Fitting a minibinder to a PTS EIIA domain

The site on this PTS EIIA type-1 domain-containing protein from Lactobacillales posed a mixed chemical problem: exposed methionines, leucines and a phenylalanine lay among charged, mostly acidic groups. A binder had to cover the greasy surface without leaving buried charges unpaired. All structures and binding outcomes here came from computation, not measurement.

Target sequence: MFDFFKRNKHKESQEETSYDDSIQELYAISDGEMVKLEDVSDPMFQEKMLGDGYALKASQGEVYAPINGEIKTIFPTEHGMGITTESGLEFLIHLGFDTVELEGKPFEHQVHEGQVIAQGDLLTKVDLEAIREAGKDDTFVVICTNMQDVDDLTITAQGQVKHDDVVGQISAG

Starting binder, the first lead: RIEELLELFAENPDFSLMDLMVSKPRKDENGDEIFTIHYMEDGEHKKVEATKKEMQEIIEFARELRRLRKQ

Computed backbone of the complex, before any changes:
């Protein structure tokens, strides 16, 4: 009952791999156009006050895990969620601006708090048309909120992406 | 007003910046940005308004607590 996670440790290959497995790839959370955080309309994210990462002007509403981890928090209005990684990094996914006012109506979560997720898992479905019809900005944001624990974060993608695309890399210090 | 949120950070080691949802700021009568911070405490949805300076203080406080707790 107790050592399930320990059985996989020796497979991790700390000494035999030629790759630095402290570096994690970040994937696009949906299909759409990459947006620099500096270009979003919300000053909290524009100025990187809560952390650094990327934004996405999504072309479809399915949202996928950008990284392996565990769902820590799903906000009751469902417009955002927090993910922790095994390395202790903390990510915030924020789905549109001021969408808390829609009281969860555009969002249909496919996961629950405490769920272990792998990159590419479907997290939620967003009705982009409902957000736009309500007059809200439907830009998605993905940030690491504990940048003090990050050695490097690099966003490598620009332009159009799909949710299976690598958009950057992050490494814990 | 932000004091209750700061106390939540101080008293709850698992509470962090990823547990905050912040609305796009509005301008007050003096043109200053006012952020609305949404969070959960004991199953209850709470919110607090903060100036930009207060928001920066909250963020710095949370990060300093995290740094101290990692020692």
């Amino acid at each position: 009952m107790f050592d399930f996670f320990k059985r996989n440790k020796h497979k991790e290959s700390q000494e035999e791999t030629s790759y630095d497995d402290s570096i994690q790839e970040l994937y696009a959370i949906s299909d759409g156009e990459m947006v620099k955080l500096e270009d979003v309309s919300d000053p909290m994210f524009q100025e990187k006050m809560l952390g650094d990462g990327y934004a996405l002007k999504a072309s479809q509403g399915e949202v996928y895990a950008p990284i392996n981890g565990e769902i820590k928090t799903i906000f009751p209005t469902e417009h955002g969620m927090g993910i922790t990684t095994e390395s202790g990094l903390e990510f915030l996914i924020h789905l549109g601006f001021d969408t808390v006012e829609l009281e969860g109506k555009p969002f249909e979560h496919q996961v629950h708090e405490g769920q272990v997720i792998a990159q590419g898992d479907l997290l939620t479905k967003v009705d982009l048309e409902a957000i736009r019809e309500a007059g809200k900005d439907d830009t998605f944001v993905v940030i690491c909120t504990n940048m003090q624990d990050v050695d490097d974060l690099t966003i490598t993608a620009q332009g159009q992406v799909k949710h299976d695309d690598v958009v950057g890399q992050i490494s814990a210090g | 007003r932000i004091e209750e949120l700061l106390e939540l950070f101080a008293e709850n080691p698992d509470f962090s910046l990823m547990d905050l949802m912040v609305s796009k700021p509005r301008k007050d009568e003096n043109g200053d940005e006012i952020f609305t911070i949404h969070y959960m405490e004991d199953g209850e949805h709470k919110k607090v308004e903060a100036t930009k300076k207060e928001m920066q203080e909250i963020i710095e406080f949370a990060r300093e607590l995290r740094r101290l707790r990692k020692q």

Each variant was built on the current lead and compared with it. All mutations were in the binder.

Leu17Lys + Lys24Gln + His38Tyr + Lys52His was predicted to be strongly deleterious. Loop residues Leu17 and Lys24 had met target Leu50 and Ser41/Asp42/Asp98, respectively. Strand residue His38 had rested on target Phe75 and Val100, and helical Lys52 had paired with target Glu47. The variant could not be placed reliably, leaving the cause unresolved.

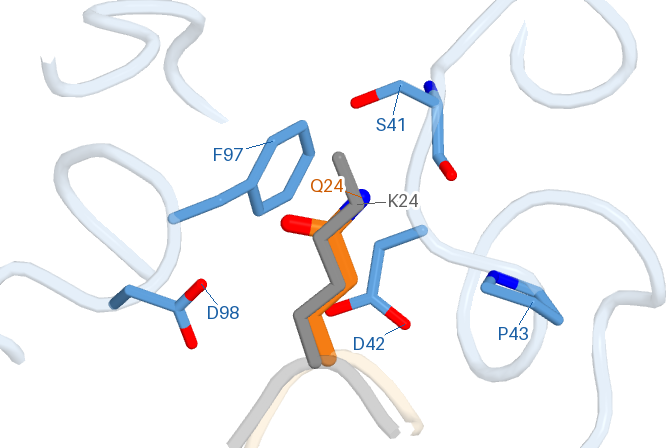
Lys24Gln overlaid on the earlier pose near target Ser41, Asp42 and Asp98, with the old side chain gray, the new orange and target residues blue. The close-ups each come from a single predicted structure, whose polar contacts are dashed; some don't hold up in repeat predictions, and the text doesn't count them.

His38Gln was predicted to be neutral. Glutamine gave up the ring's packing against target Phe75 and only grazed Val100, suggesting that this strand position did not need a ring. The lead was unchanged.

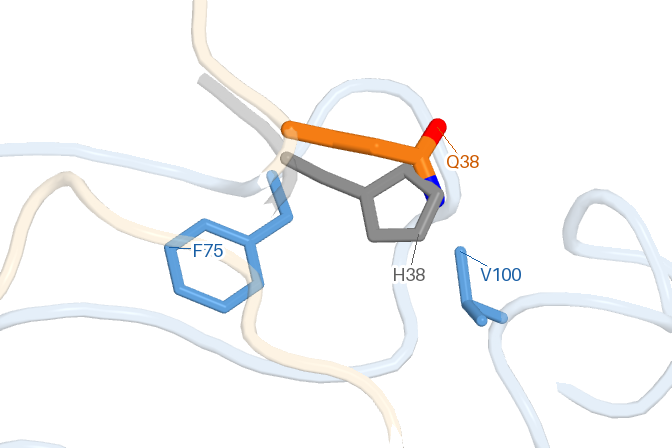
His38Gln beside target Phe75 and Val100.

Met18Tyr + Leu20Phe + Lys24Arg + Lys70Glu gave a poorer predicted binder. In the loop, Tyr18 occupied roughly methionine's site and hydrogen-bonded to target Thr84, Phe20 reached target Leu50, and Arg24 added a salt bridge to target Asp98. However, binder Asp14 and Asp19 lost their hydrogen bond and salt bridge to target Lys72, while helical Glu70 replaced attraction to target Asp149 with like charge. These losses may have outweighed the gains.

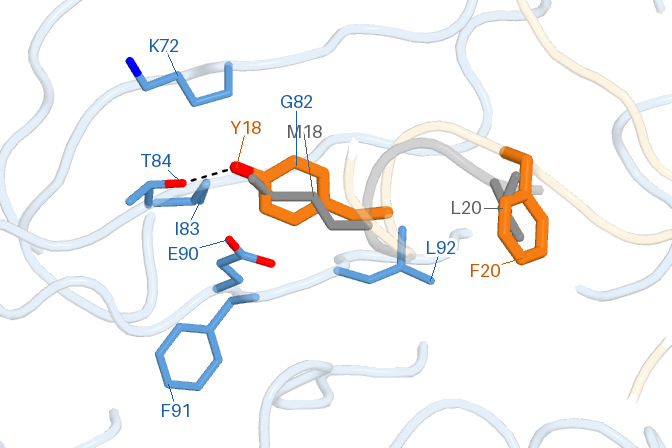
Met18Tyr and Leu20Phe with target Lys72, Thr84, Glu90 and Leu92.

Lys52Arg was predicted to stabilize the complex and became the current lead. Arginine kept the helix's salt bridge to target Glu47 but lost lysine's packing on Met49. Its guanidinium group may pair better with the carboxylate, though the contacts, which showed only losses, did not explain the gain.

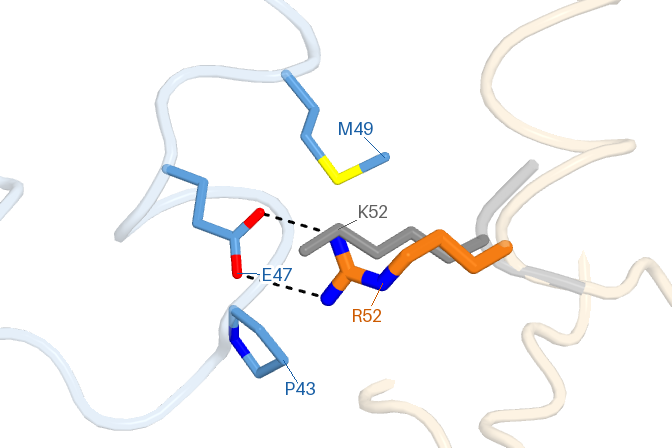
Lys52Arg near target Pro43, Glu47 and Met49.

Asp14Ile + Asp19Arg + Met21Arg + Lys70Ile was predicted to be very harmful. Ile14 lost the backbone hydrogen bond to target Lys72, and Arg19 put a positive charge where aspartate had paired with that lysine. Arg21 brought charge into the largely nonpolar site at target Phe75 and Leu92, and Ile70 could not pair with target Asp149. Any of these could have contributed.

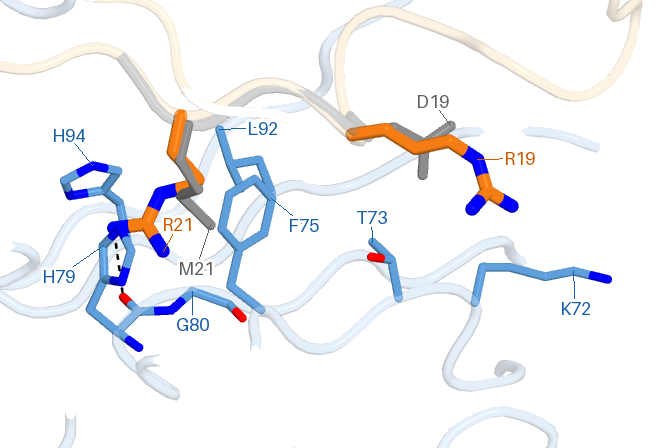
Met21Arg and Asp19Arg with target Lys72, Thr73, Phe75 and Leu92.

Ser16Lys left predicted binding about the same and was not kept. In the loop, serine's hydrogen bond to target Glu90 became a salt bridge with added packing, apparently an even trade.

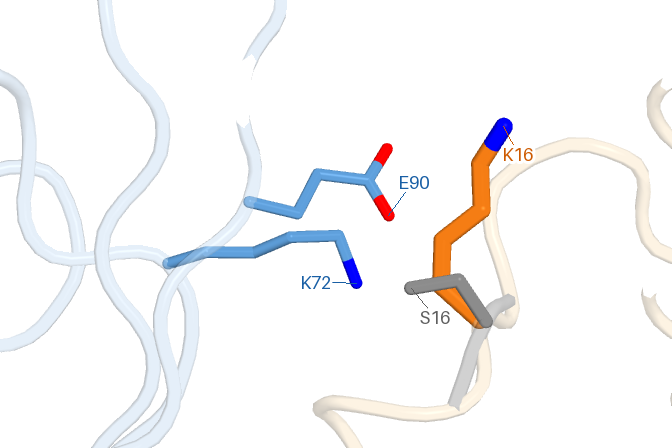
Ser16Lys beside target Lys72 and Glu90.

A much poorer predicted binder came from Met18Asn + Asp19Trp + Lys24Tyr + Arg52Tyr. The shorter, polar Asn18 hydrogen-bonded to the backbone of target Phe91 but gave up packing on Lys72, Gly82 and Thr84. Trp19 and Tyr52 removed the salt bridges to target Lys72 and Glu47, and Tyr24 lost the backbone hydrogen bond to target Asp98. Aromatic bulk seemed a poor substitute for paired charges.

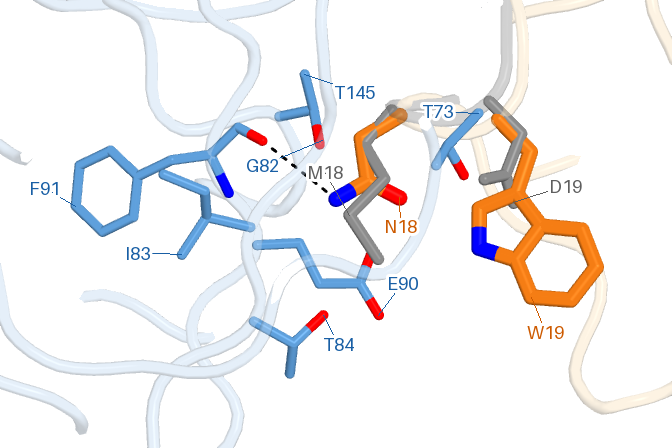
Met18Asn and Asp19Trp near target Thr73, Thr84, Glu90 and Phe91.

Arg67Glu was predicted to be harmless, and the lead stayed as it was. This helical arginine had made no lasting contact. Glutamate sat near target Asp149 without evident cost, perhaps because solvent screened the like charges.

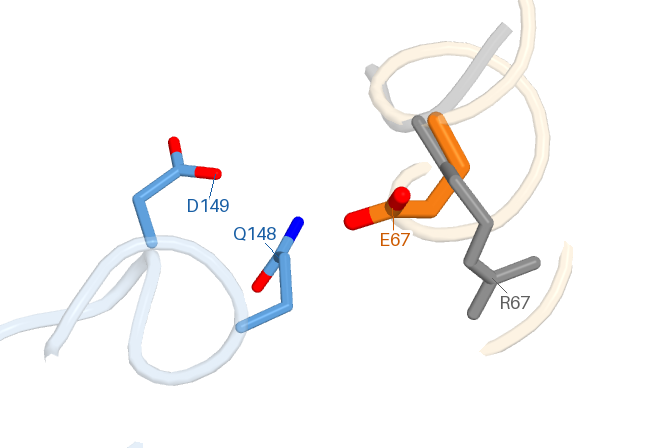
Arg67Glu near target Gln148 and Asp149.

Met21Leu was also predicted to be neutral and was set aside. Leucine kept the loop's packing on target Phe75, Gly80 and Leu92 while losing His79 and His94. A similarly sized hydrophobe appeared sufficient.

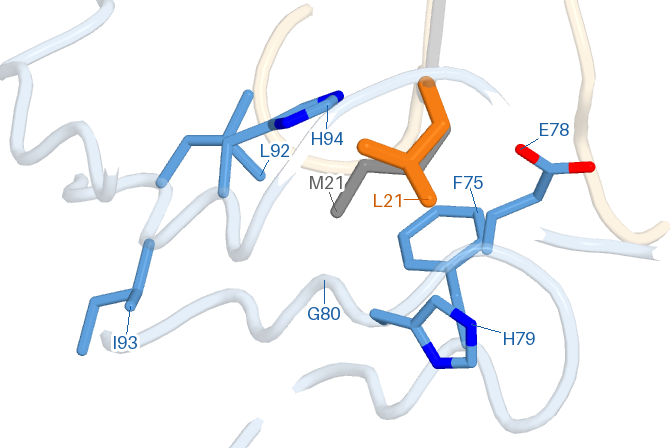
Met21Leu among target Phe75, His79, Gly80, Leu92 and His94.

Met21Val + Phe35Ile + His45Tyr + Met55Val was predicted to destabilize the complex. Val21 no longer reached target Gly80, and helical Val55 lost target Met49. On the strands, Ile35 still touched target Met44, and Tyr45 gained packing on target Pro76 and Thr77. Shrinking three hydrophobic side chains together plausibly loosened the fit.

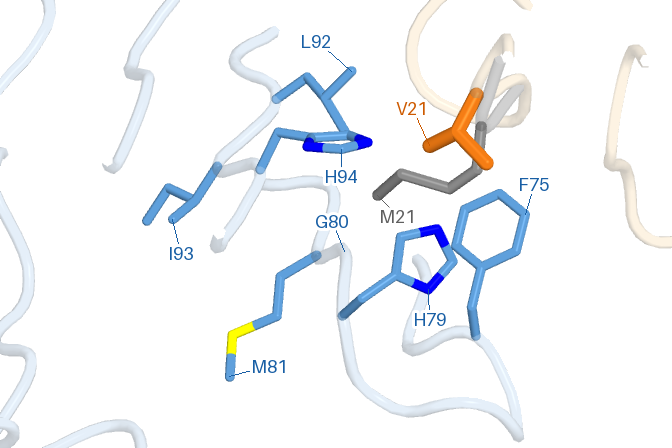
Met21Val among target Phe75, His79, Gly80 and Leu92.

Arg1Gly + Ser16Lys + Gln56Lys + Arg67Glu was predicted to be beneficial, and all four mutations joined Arg52 in the current lead. Position 1 stayed off the interface, while Lys16 again paired with target Glu90. On the helix, Lys56 lay against target Met49, which glutamine had only brushed, and Glu67 hydrogen-bonded to target Gln148. Binder Arg63 and Arg66 also made new contacts with Gln148. Since Ser16Lys and Arg67Glu had each been neutral alone, the gain may have come from the other mutations or from the combination.

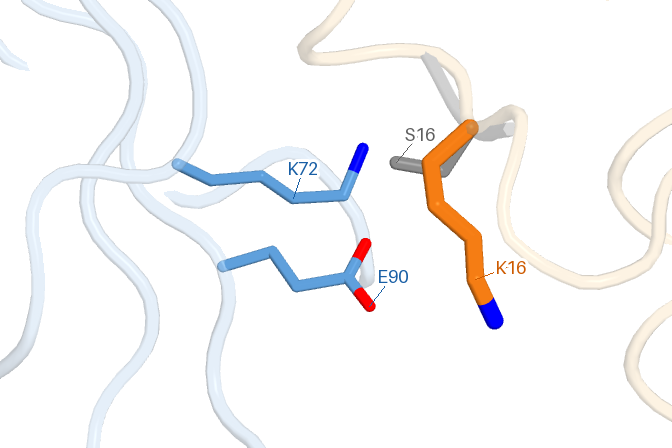
Ser16Lys with target Lys72 and Glu90.

Glu33Ile made no real difference to predicted binding and was not retained. Isoleucine on this strand settled against target Pro43, which glutamate had hardly reached. Other contacts were both gained and lost, including the loss of binder Lys56's packing on target Met49, and may have cancelled out.

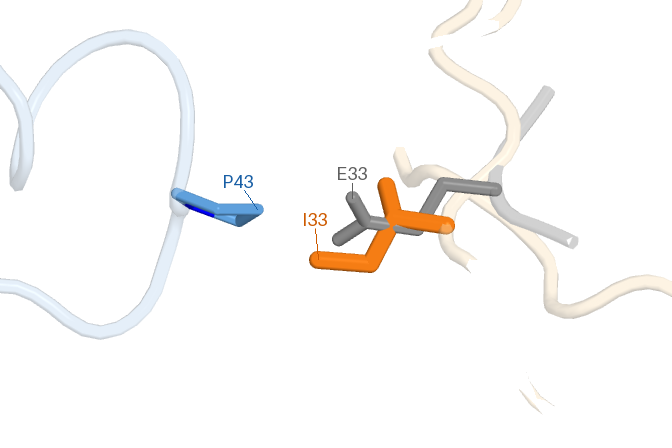
Glu33Ile beside target Pro43.

Asp19Ala + Phe35Leu + His45Asp + Ile59His was predicted to be severely deleterious, with no dependable pose. Ala19 could not supply the salt bridge to target Lys72, and Leu35 shrank the side chain that had covered target Met44. Asp45 and His59 put polar groups where the lead had met target Phe75 and Met49/Leu50, respectively. Their separate effects remained unknown.

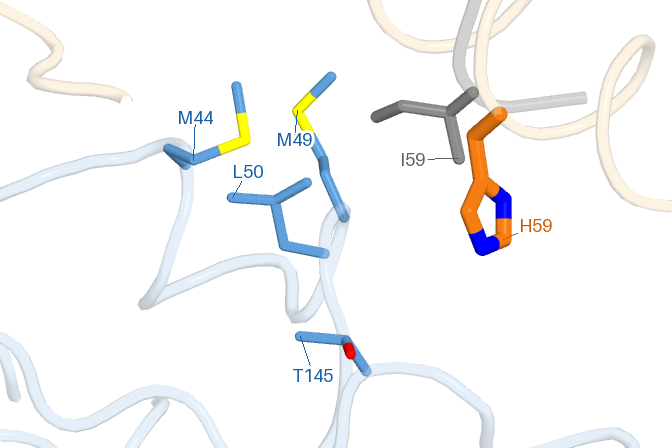
Ile59His overlaid on the earlier pose near target Met44, Met49 and Leu50.

Leu20Ile was predicted to be neutral, leaving the lead in place. Both isomers only skimmed target Leu92, with isoleucine also brushing Leu50 and Phe75, so the exact branching of this loop residue seemed unimportant.

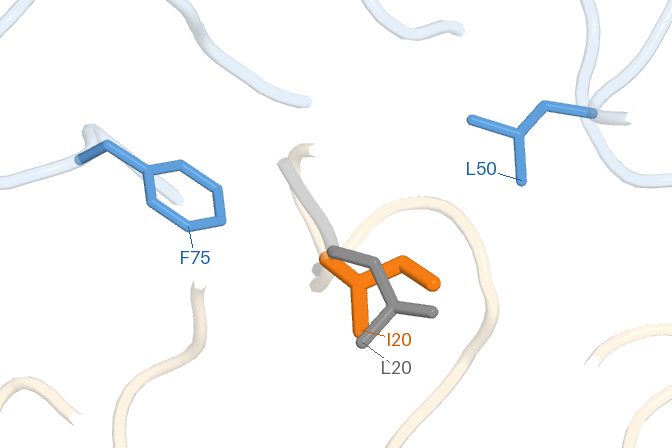
Leu20Ile near target Leu50 and Phe75.

Asp14Gly + Leu20Asp + Arg63Thr + Glu67Asn was a far poorer predicted binder. Its pose was too uncertain to assign contacts. Gly14 may have loosened the loop at target Lys72, and Asp20 introduced charge beside nonpolar surface. Threonine was probably too short to replace Arg63's hydrogen bond to the backbone of target Leu50, and Asn67 shortened a partner of target Gln148.

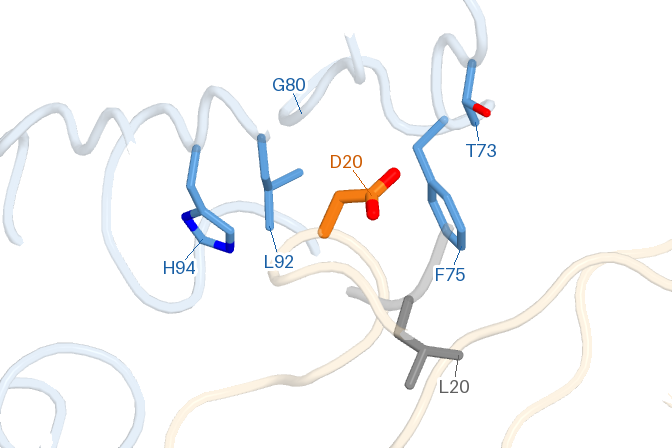
Leu20Asp overlaid on the earlier pose near target Phe75, Leu92 and His94.

Asp19Gly + Val22Gly + Lys56Val + Glu67Gln was predicted to destabilize the complex greatly. The pose shifted, and the loop lost its bonds to target Lys72, Thr73 and Glu90. Gly22, Val56 and Gln67 kept only glancing contact with target Met44, Met49 and Gln148, respectively. Besides removing side chains, the glycines may have made the loop too flexible.

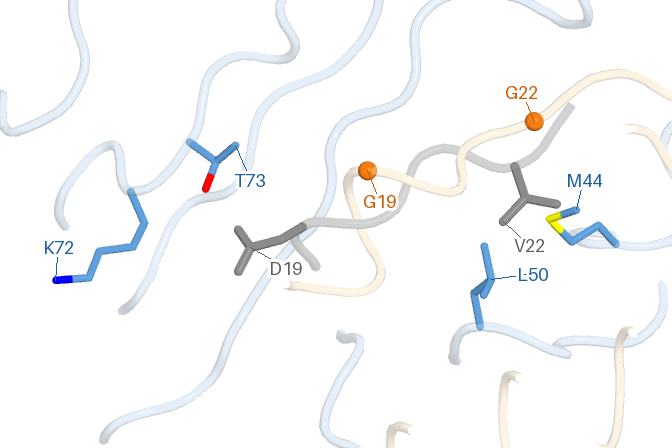
Val22Gly and Asp19Gly with target Met44, Leu50, Lys72 and Thr73.

The best design overall carried Arg1Gly + Ser16Lys + Lys52Arg + Gln56Lys + Arg67Glu. It was a far better predicted binder than the start, with a confidently modelled interface.

Final sequence: GIEELLELFAENPDFKLMDLMVSKPRKDENGDEIFTIHYMEDGEHKKVEATRKEMKEIIEFARELRELRKQ

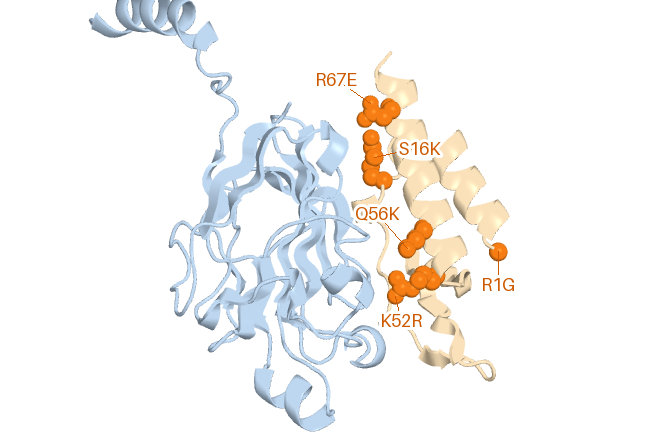
The final complex, with the target pale blue, the binder pale orange and side chains that differ from the start as orange spheres.

Taken together, the predictions favored hydrophobic coverage bordered by complementary charges. In the binder's loop, that meant Met18 across target Gly82 and Thr84, methionine or leucine at 21 against target Phe75 and Leu92, and Val22 on target Met44. Binder Phe35, Met55 and Ile59 covered the target's Met44/Met49/Leu50 patch. Around these, the best design paired Asp19 with target Lys72, set Lys24, Arg52, Arg66 and Lys70 against target acids, and used Arg63 to reach the target backbone. Binder positions 16, 20, 33, 38 and 67 each tolerated the single substitution tried.

The predictions argued against shrinking the main hydrophobes, placing charge on the nonpolar surface, adding glycines to the binding loop, or removing Asp19, whose every replacement appeared in a much poorer predicted binder. These warnings all came from combined mutations, so none established the cost of an individual change.